The starting design was a nanobody (VHH) modelled against a TonB-like protein from Microvirga.

Target sequence: MKQLAFGLTAVLLASTAAVAQQAPVGPPVNTLQEMGTALWSCWTPPPDTQNFQVTIRFSLKRSGEVLGKPMITYSTFNGTDEEQRIIMDRILASLDACTPVNLTPALGGAVAGRMLIMTFTSPSTKA

Starting nanobody: DVQLQASGGGSVQAGGSLRLSCVASQNISSFYVLGWYRQVPGSQRERVALIIGDKTFYAGSVEGRFTISRDNAKNSIYLQMNNLKPEDSAVYYCRAKLSSAYWGQGTQVTVSS

In silico complex, binder last:
């Protein structure tokens, strides 16, 4: 009875961790091709015409969540350091927006911990 | 840090409309992902509508009925909800993300049949 007043710290803690409790995004995917399509669907090339190429390496958990921190394994960029940082942040925010990927149990088991590579480019056709 | 304040929830009969608002304490033009999520007790929070860069996304269950928009001058994100259904009842949370993610406190939407 005395603990009811402050023993519900779980309500407070649950609200601070809300981001980690997201449902998987989109319909179930069961192939690597479908997984790739799902991951790419949240990427929108920046509106400016800065040329860049960025390759990231990352893994997924069986749940479709990103495992650990993505690594940049290759980058070229023609612009300022701040513009490059914004591009990197957009790439990571894109990955966050489309994860957890809604993996079927079979695909989740097959890809868990596997090294995945994505290459982001913004070639301008109107520059 | 950025503060987000959600409002506009309430009770409405099925077929009705509501407009949710989310006001940011700082300039929202710097965020790449802006959006609305919803959660019913006992379930995980689900994506409802996003603005990602200049592109919009909707959950299949709300497409054609809900419209997300932004007003950078007012530092605000909106969700227009039309033709509401009892299944839309939830707490709605706004979110803004670039490097860090920030959440609003939530606003309750209740749709009665």

All structures and binding effects described here were computed, not measured. Residues are numbered sequentially along each chain, without an antibody numbering scheme.

The nanobody sat across a target helix running through Asp89, Arg90, Ala93, Ser94, Asp96 and Ala97. It met this helix with Tyr32 and Val33 from CDR1 and with Arg95, Lys97 and Leu98 from CDR3. Its CDR2 lay against the target's Ser41 to Thr44, while its framework residues Gln44, Arg45 and Arg47 touched the target loop from Gln21 to Val25. Each trial made one replacement in the parent sequence, meaning the best design up to that point.

## Trial 1: Lys55

Lysine 55 in CDR2, which only grazed the target's Ser41, Trp43 and Thr44, was changed to tyrosine. Predicted affinity was far lower, and the replacement was dropped. The variant could not be placed reliably on the target, a larger effect than the lysine's faint contacts explain.

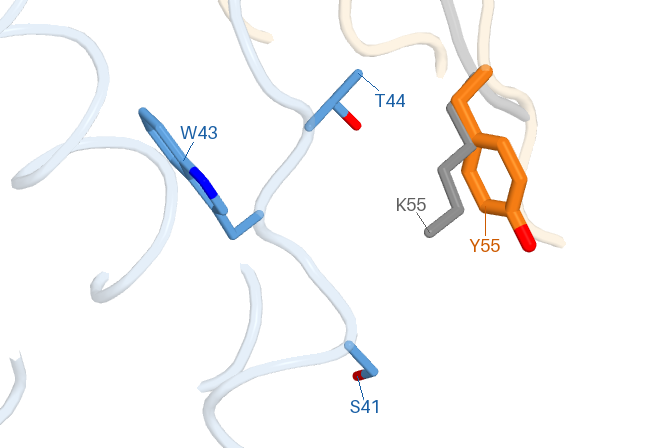
Lysine 55 (gray) to tyrosine (orange), with the variant overlaid on the parent's pose and the target's Ser41, Trp43 and Thr44 in blue. Throughout, dashed lines are the polar contacts of just the one model drawn; the description keeps to bonds found in a majority of the models.

## Trial 2: Leu98

The change of leucine 98 to tyrosine altered a CDR3 residue resting against the target's Asp89 and Arg90. It was predicted to be very harmful and was not kept. No dependable pose emerged; possibly a rigid aromatic ring was too bulky to lie against the helix here.

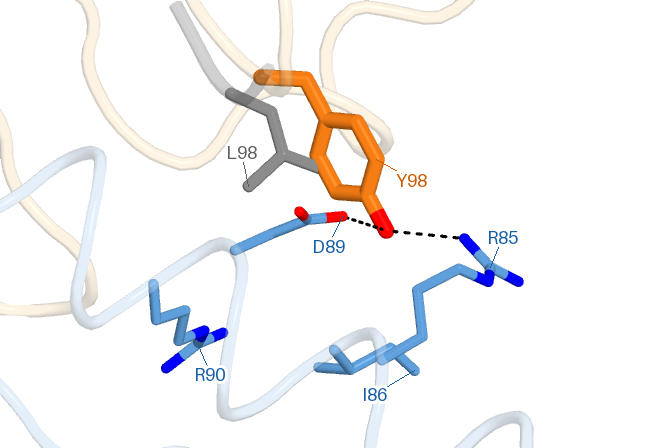
Leucine 98 to tyrosine, with the target's Arg85, Ile86, Asp89 and Arg90.

## Trial 3: Ser99

Serine 99 in CDR3, in marginal contact with the target's Asp89, was changed to glycine. Predicted affinity was much lower, so the parent sequence stood. The binding pose became uncertain. Glycine frees the backbone and may have loosened the loop that presents the neighboring side chains.

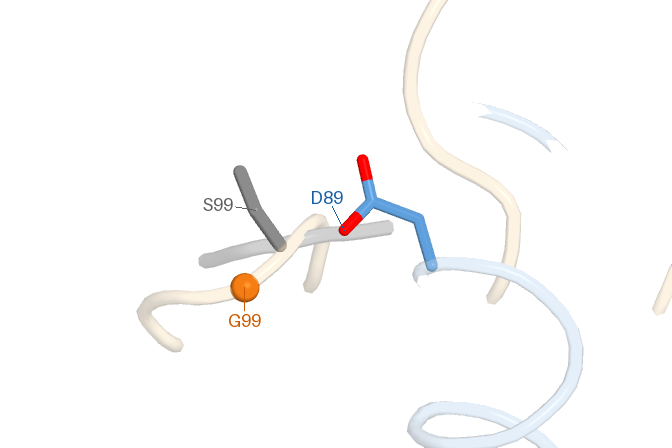
Serine 99 to glycine, beside the target's Asp89.

## Trial 4: Arg95

Arginine 95, which formed a salt bridge from CDR3 to the target's Asp96, was changed to asparagine. The replacement was predicted to be severely harmful and was discarded. There was no trustworthy pose to inspect, but a short, neutral amide could not reproduce the salt bridge, which probably mattered.

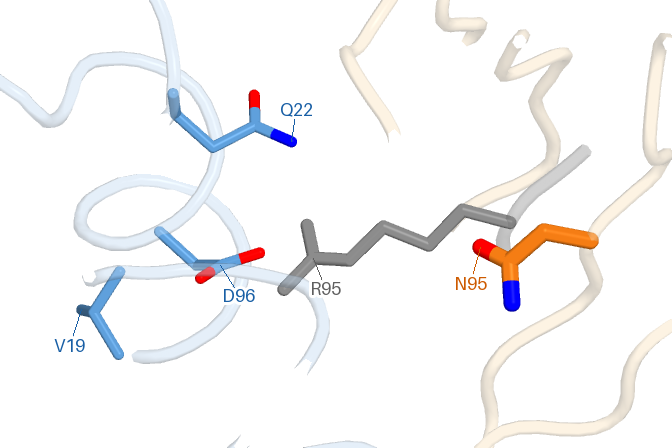
Arginine 95 to asparagine, with the target's Val19, Gln22 and Asp96.

## Trial 5: Val33

Valine 33 in CDR1, seated on the target's Ala93 and Ala97, was changed to isoleucine. Predicted affinity came out far lower, and valine stayed. The variant found no convincing placement. Alanines let a partner approach a helix closely, so there may have been no room for an extra carbon.

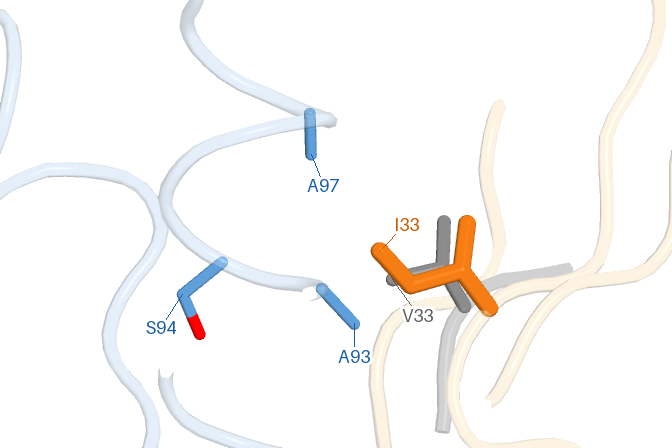
Valine 33 to isoleucine, with the target's Ala93, Ser94 and Ala97.

## Trial 6: Lys55

Changing lysine 55 to asparagine revisited the light contact with the target's Ser41, Trp43 and Thr44. This was predicted to be harmful, and lysine was retained. The nanobody adopted a different pose, in which Asn55 hydrogen-bonded to the target's Asp89. Together with the tyrosine result, this suggested that lysine helped favor the original orientation.

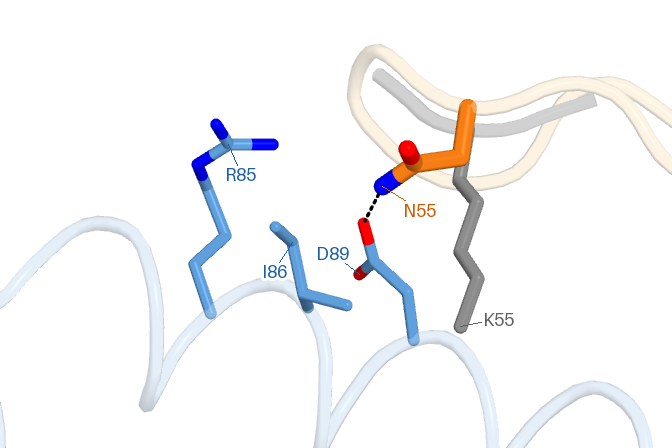
Lysine 55 to asparagine, with the parent overlaid on the variant's pose near the target's Arg85, Ile86 and Asp89.

## Trial 7: Leu98

Leucine 98, lying against the target's Asp89 and Arg90, was changed to methionine. The replacement was predicted to be harmless but offered no clear gain, so leucine remained. Met98 kept both contacts and reached the target's Ile86, while the binder's Gln44 lost touch with the target's Gln21. A flexible, nonpolar chain apparently fitted where tyrosine had not.

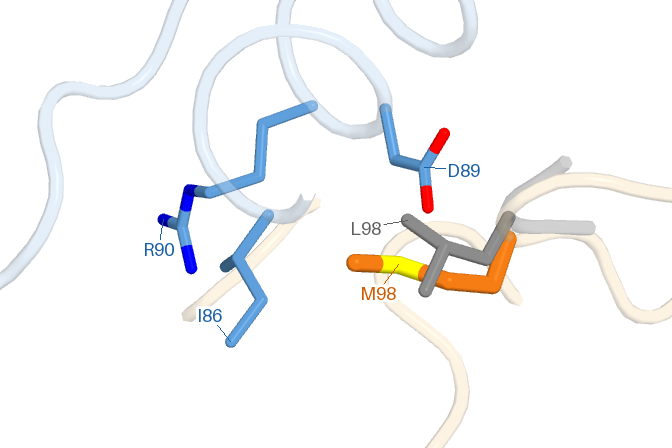
Leucine 98 to methionine, with the target's Ile86, Asp89 and Arg90.

## Trial 8: Phe57

Phenylalanine 57 in CDR2, whose ring leaned on the target's Ser41, was changed to lysine. Predicted affinity was higher, and the variant became the parent sequence. Lys57 hydrogen-bonded to Ser41 and lay against the target's Cys42. Elsewhere, the binder's Arg47 gained hydrogen bonds to the target's Gln22 and to the backbone of its Asp96 and Thr99. Lysine probably suited this spot by offering both a polar tip and a nonpolar stem.

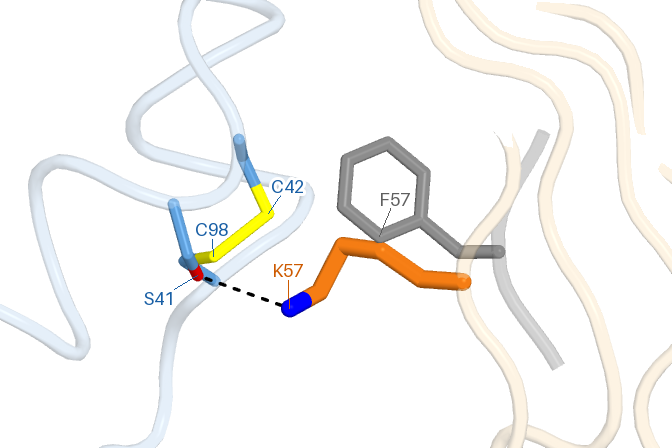
Phenylalanine 57 to lysine, with the target's Ser41, Cys42 and Cys98.

## Trial 9: Leu98

Leucine 98, still touching the target's Asp89 and Arg90, was changed to glutamate. The variant had lower predicted affinity and was set aside. Glu98 brought its negative charge close to Asp89 and no longer rested on Arg90, making repulsion the likely cause. The binder's Gln44 also parted from the target's Gln21.

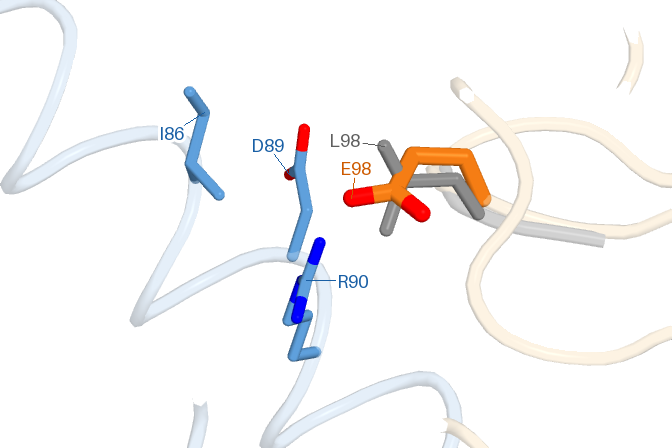
Leucine 98 to glutamate, with the target's Ile86, Asp89 and Arg90.

## Trial 10: Asp54

Aspartate 54 in CDR2, which just brushed the target's Thr44, was changed to glutamate. Predicted affinity was essentially unchanged, and the parent sequence was kept. The longer acid made the same slight contact, suggesting that length mattered little at this edge of the interface.

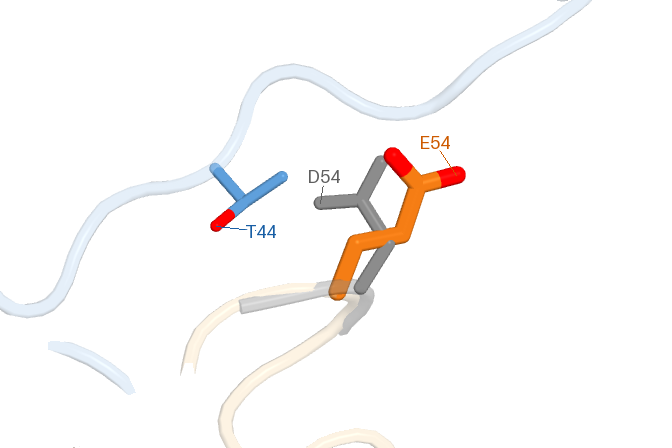
Aspartate 54 to glutamate, beside the target's Thr44.

## Trial 11: Tyr32

Tyrosine 32 was changed to isoleucine. The tyrosine had hydrogen-bonded to the target backbone at Cys42 and Thr44 while covering Arg90, Ala93 and Ser94. The replacement was predicted to be harmful and was rejected. In a shifted pose, Ile32 touched the target's Asp89, Arg90 and Ala93 without those bonds, and the binder's Ile52 lost its backbone bond to Thr44. New packing elsewhere apparently could not compensate.

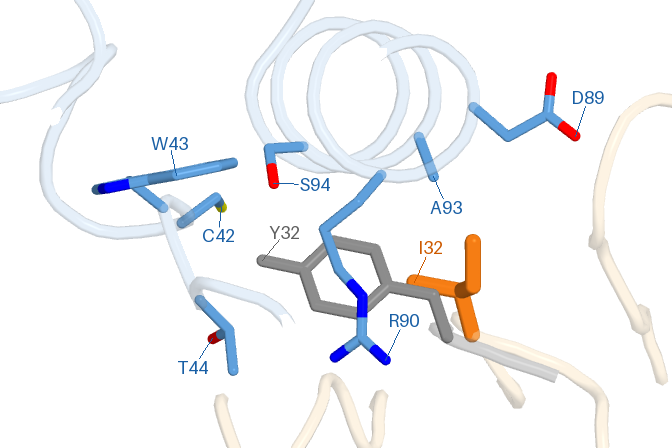
Tyrosine 32 to isoleucine, with the target's Cys42 to Thr44, Asp89, Arg90, Ala93 and Ser94.

## Trial 12: Lys97

Lysine 97 in CDR3, which lay along the target's Ala93 and Asp96, was changed to serine. Far lower predicted affinity left the parent sequence in place. Ser97 made no stable contact, the pose moved, and the binder's Val33 and Gln44 both lost packing. The long lysine probably helped brace the nanobody against the helix, with its charge suited to nearby Asp96.

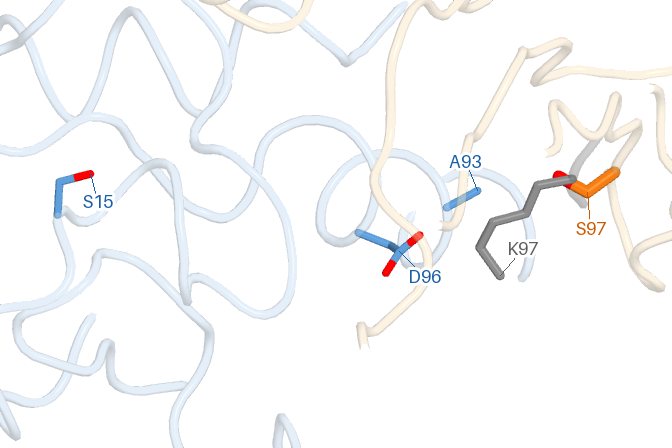
Lysine 97 to serine, with the target's Ser15, Ala93 and Asp96.

## Trial 13: Ile52

Isoleucine 52 in CDR2 was changed to phenylalanine. It had rested on the target's Cys42 and made a backbone hydrogen bond to Thr44. Predicted affinity was lower, so isoleucine stayed. Phe52 still touched Cys42, but the Thr44 bond disappeared, as did hydrogen bonds from the binder's Lys55 and Arg45 to the target backbone. The larger ring may have pushed CDR2 out of alignment.

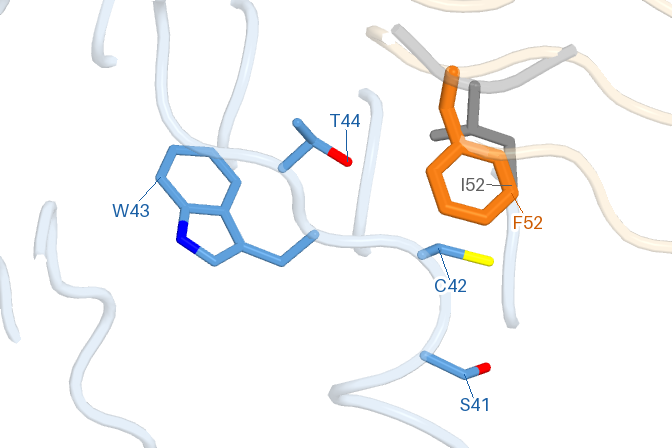
Isoleucine 52 to phenylalanine, with the target's Ser41 to Thr44.

## Trial 14: Tyr32

Tyrosine 32, spanning the target helix and the backbone at Cys42 and Thr44, was changed to aspartate. The change was predicted to be harmful and was not carried forward. Asp32 formed a salt bridge with the target's Arg90 and touched Ala93, but sat near the like-charged Asp89. That repulsion and the missing backbone bonds probably outweighed the new ion pair.

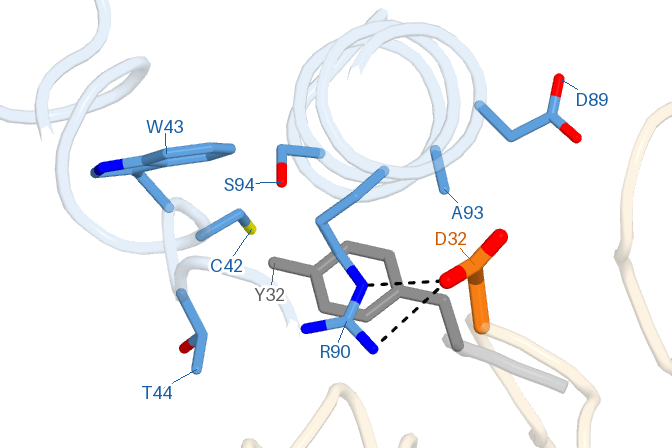
Tyrosine 32 to aspartate, with the target's Cys42 to Thr44, Asp89, Arg90, Ala93 and Ser94.

## Trial 15: Ser99

Serine 99, scarcely reaching the target's Asp89, was changed to lysine. This was predicted to be helpful, and it joined Lys57 in the parent sequence. Lys99 settled against Asp89, although the binder's Arg47 gave up the hydrogen bonds gained in trial 8. Greater reach and a complementary charge were plausible reasons, though no salt bridge was seen.

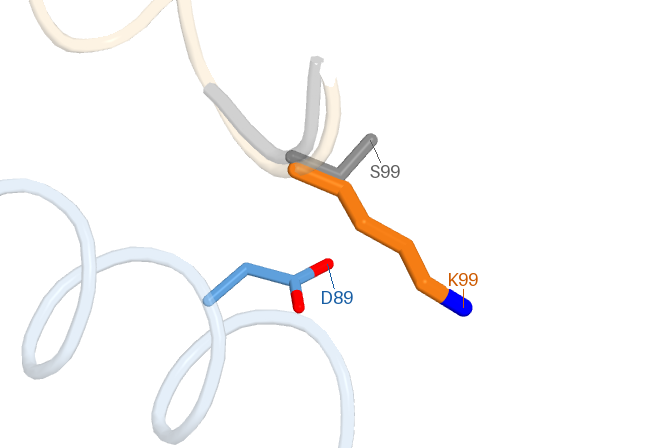
Serine 99 to lysine, beside the target's Asp89.

## Trial 16: Leu50

Leucine 50 in CDR2, in glancing contact with the target's Ala97, was changed to isoleucine. Predicted affinity was higher, and the replacement entered the parent sequence. Ile50 touched Ala97 just as lightly, and the binder's Val33 lost contact with the target's Ala93. These contacts did not explain the gain.

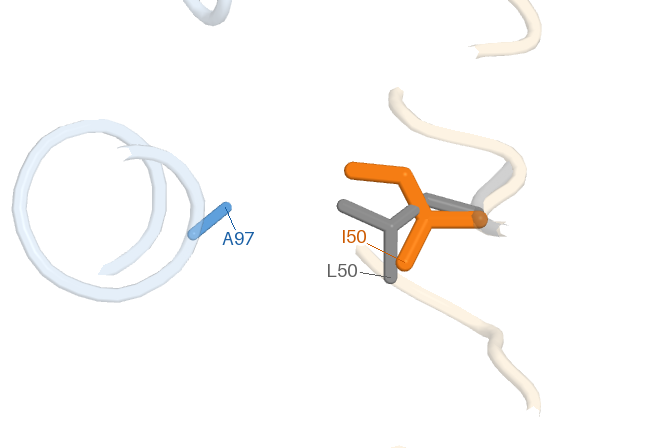
Leucine 50 to isoleucine, beside the target's Ala97.

## Trial 17: Arg95

Arginine 95, still paired with the target's Asp96, was changed to serine. With predicted affinity lower, the variant was dropped. Ser95 had no lasting contact with the target, and the framework rearranged its contacts around the target's Gln22. As with asparagine, losing the salt bridge was the likely cost.

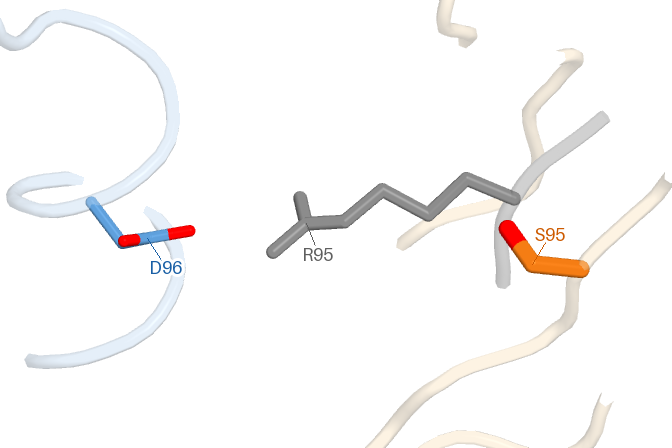
Arginine 95 to serine, beside the target's Asp96.

## Trial 18: Tyr32

Tyrosine 32 was changed to methionine. Besides its earlier contacts, the tyrosine now pressed against the target's Thr44 and hydrogen-bonded to Ser94. The replacement was predicted to be harmful, and tyrosine was retained. Met32 touched only the target's Arg90 and Ala93. Like isoleucine and aspartate, it seemed unable to link the helix to the neighboring backbone.

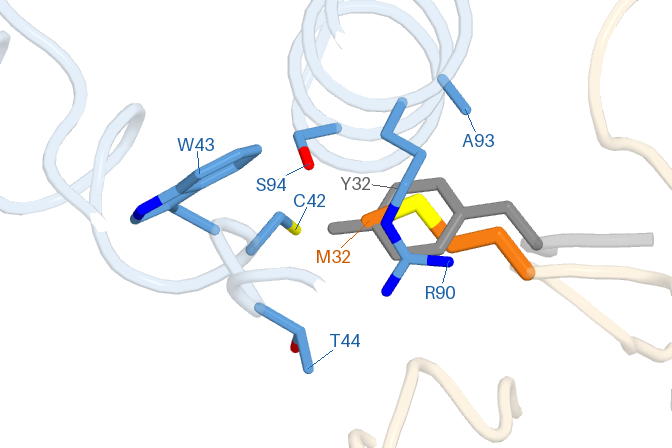
Tyrosine 32 to methionine, with the target's Cys42 to Thr44, Arg90, Ala93 and Ser94.

## The resulting design

The best design carried phenylalanine 57 to lysine, serine 99 to lysine and leucine 50 to isoleucine. Its predicted affinity was far higher than that of the starting design, and its interface was modelled with confidence.

Final nanobody: DVQLQASGGGSVQAGGSLRLSCVASQNISSFYVLGWYRQVPGSQRERVAIIIGDKTKYAGSVEGRFTISRDNAKNSIYLQMNNLKPEDSAVYYCRAKLKSAYWGQGTQVTVSS

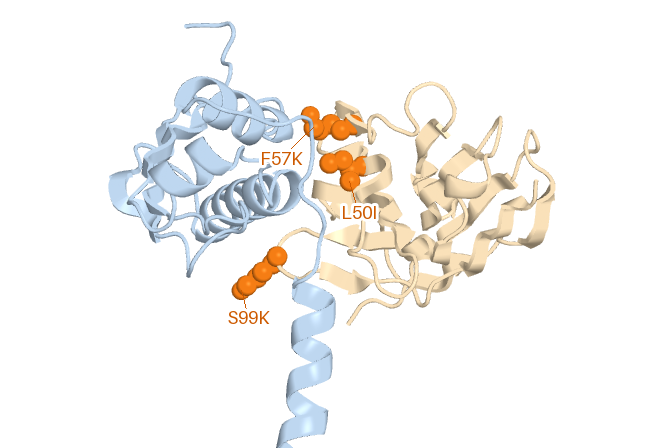
The whole final complex, with the target pale blue, the nanobody pale orange and the side chains that differ from the start as orange spheres.

Along the target helix, the predictions favored long, positively charged side chains facing the acids: the binder's Arg95 and Lys97 at Asp96, and its Lys99 at Asp89. They also favored a compact valine at binder position 33 and a nonpolar leucine or methionine at 98. Tyrosine was preferred at 32, where it both covered the helix and hydrogen-bonded to the target backbone at Cys42 and Thr44.

In CDR2, the predictions favored isoleucine at 50 and 52 and lysine at 55 and 57. In the final model, Lys55 bonded to the target backbone at Ser41 and Trp43, and Lys57 bonded to Ser41. The framework's Tyr37, Gln44, Arg45 and Arg47 held the target loop from Gln21 to Val25, but were never varied.

The predictions argued against extra bulk at binder positions 33 and 52, tyrosine at 55 or 98, and acids at 32 or 98, near the target's Asp89. They likewise disfavored short, neutral side chains at 55, 95 and 97, and glycine at 99.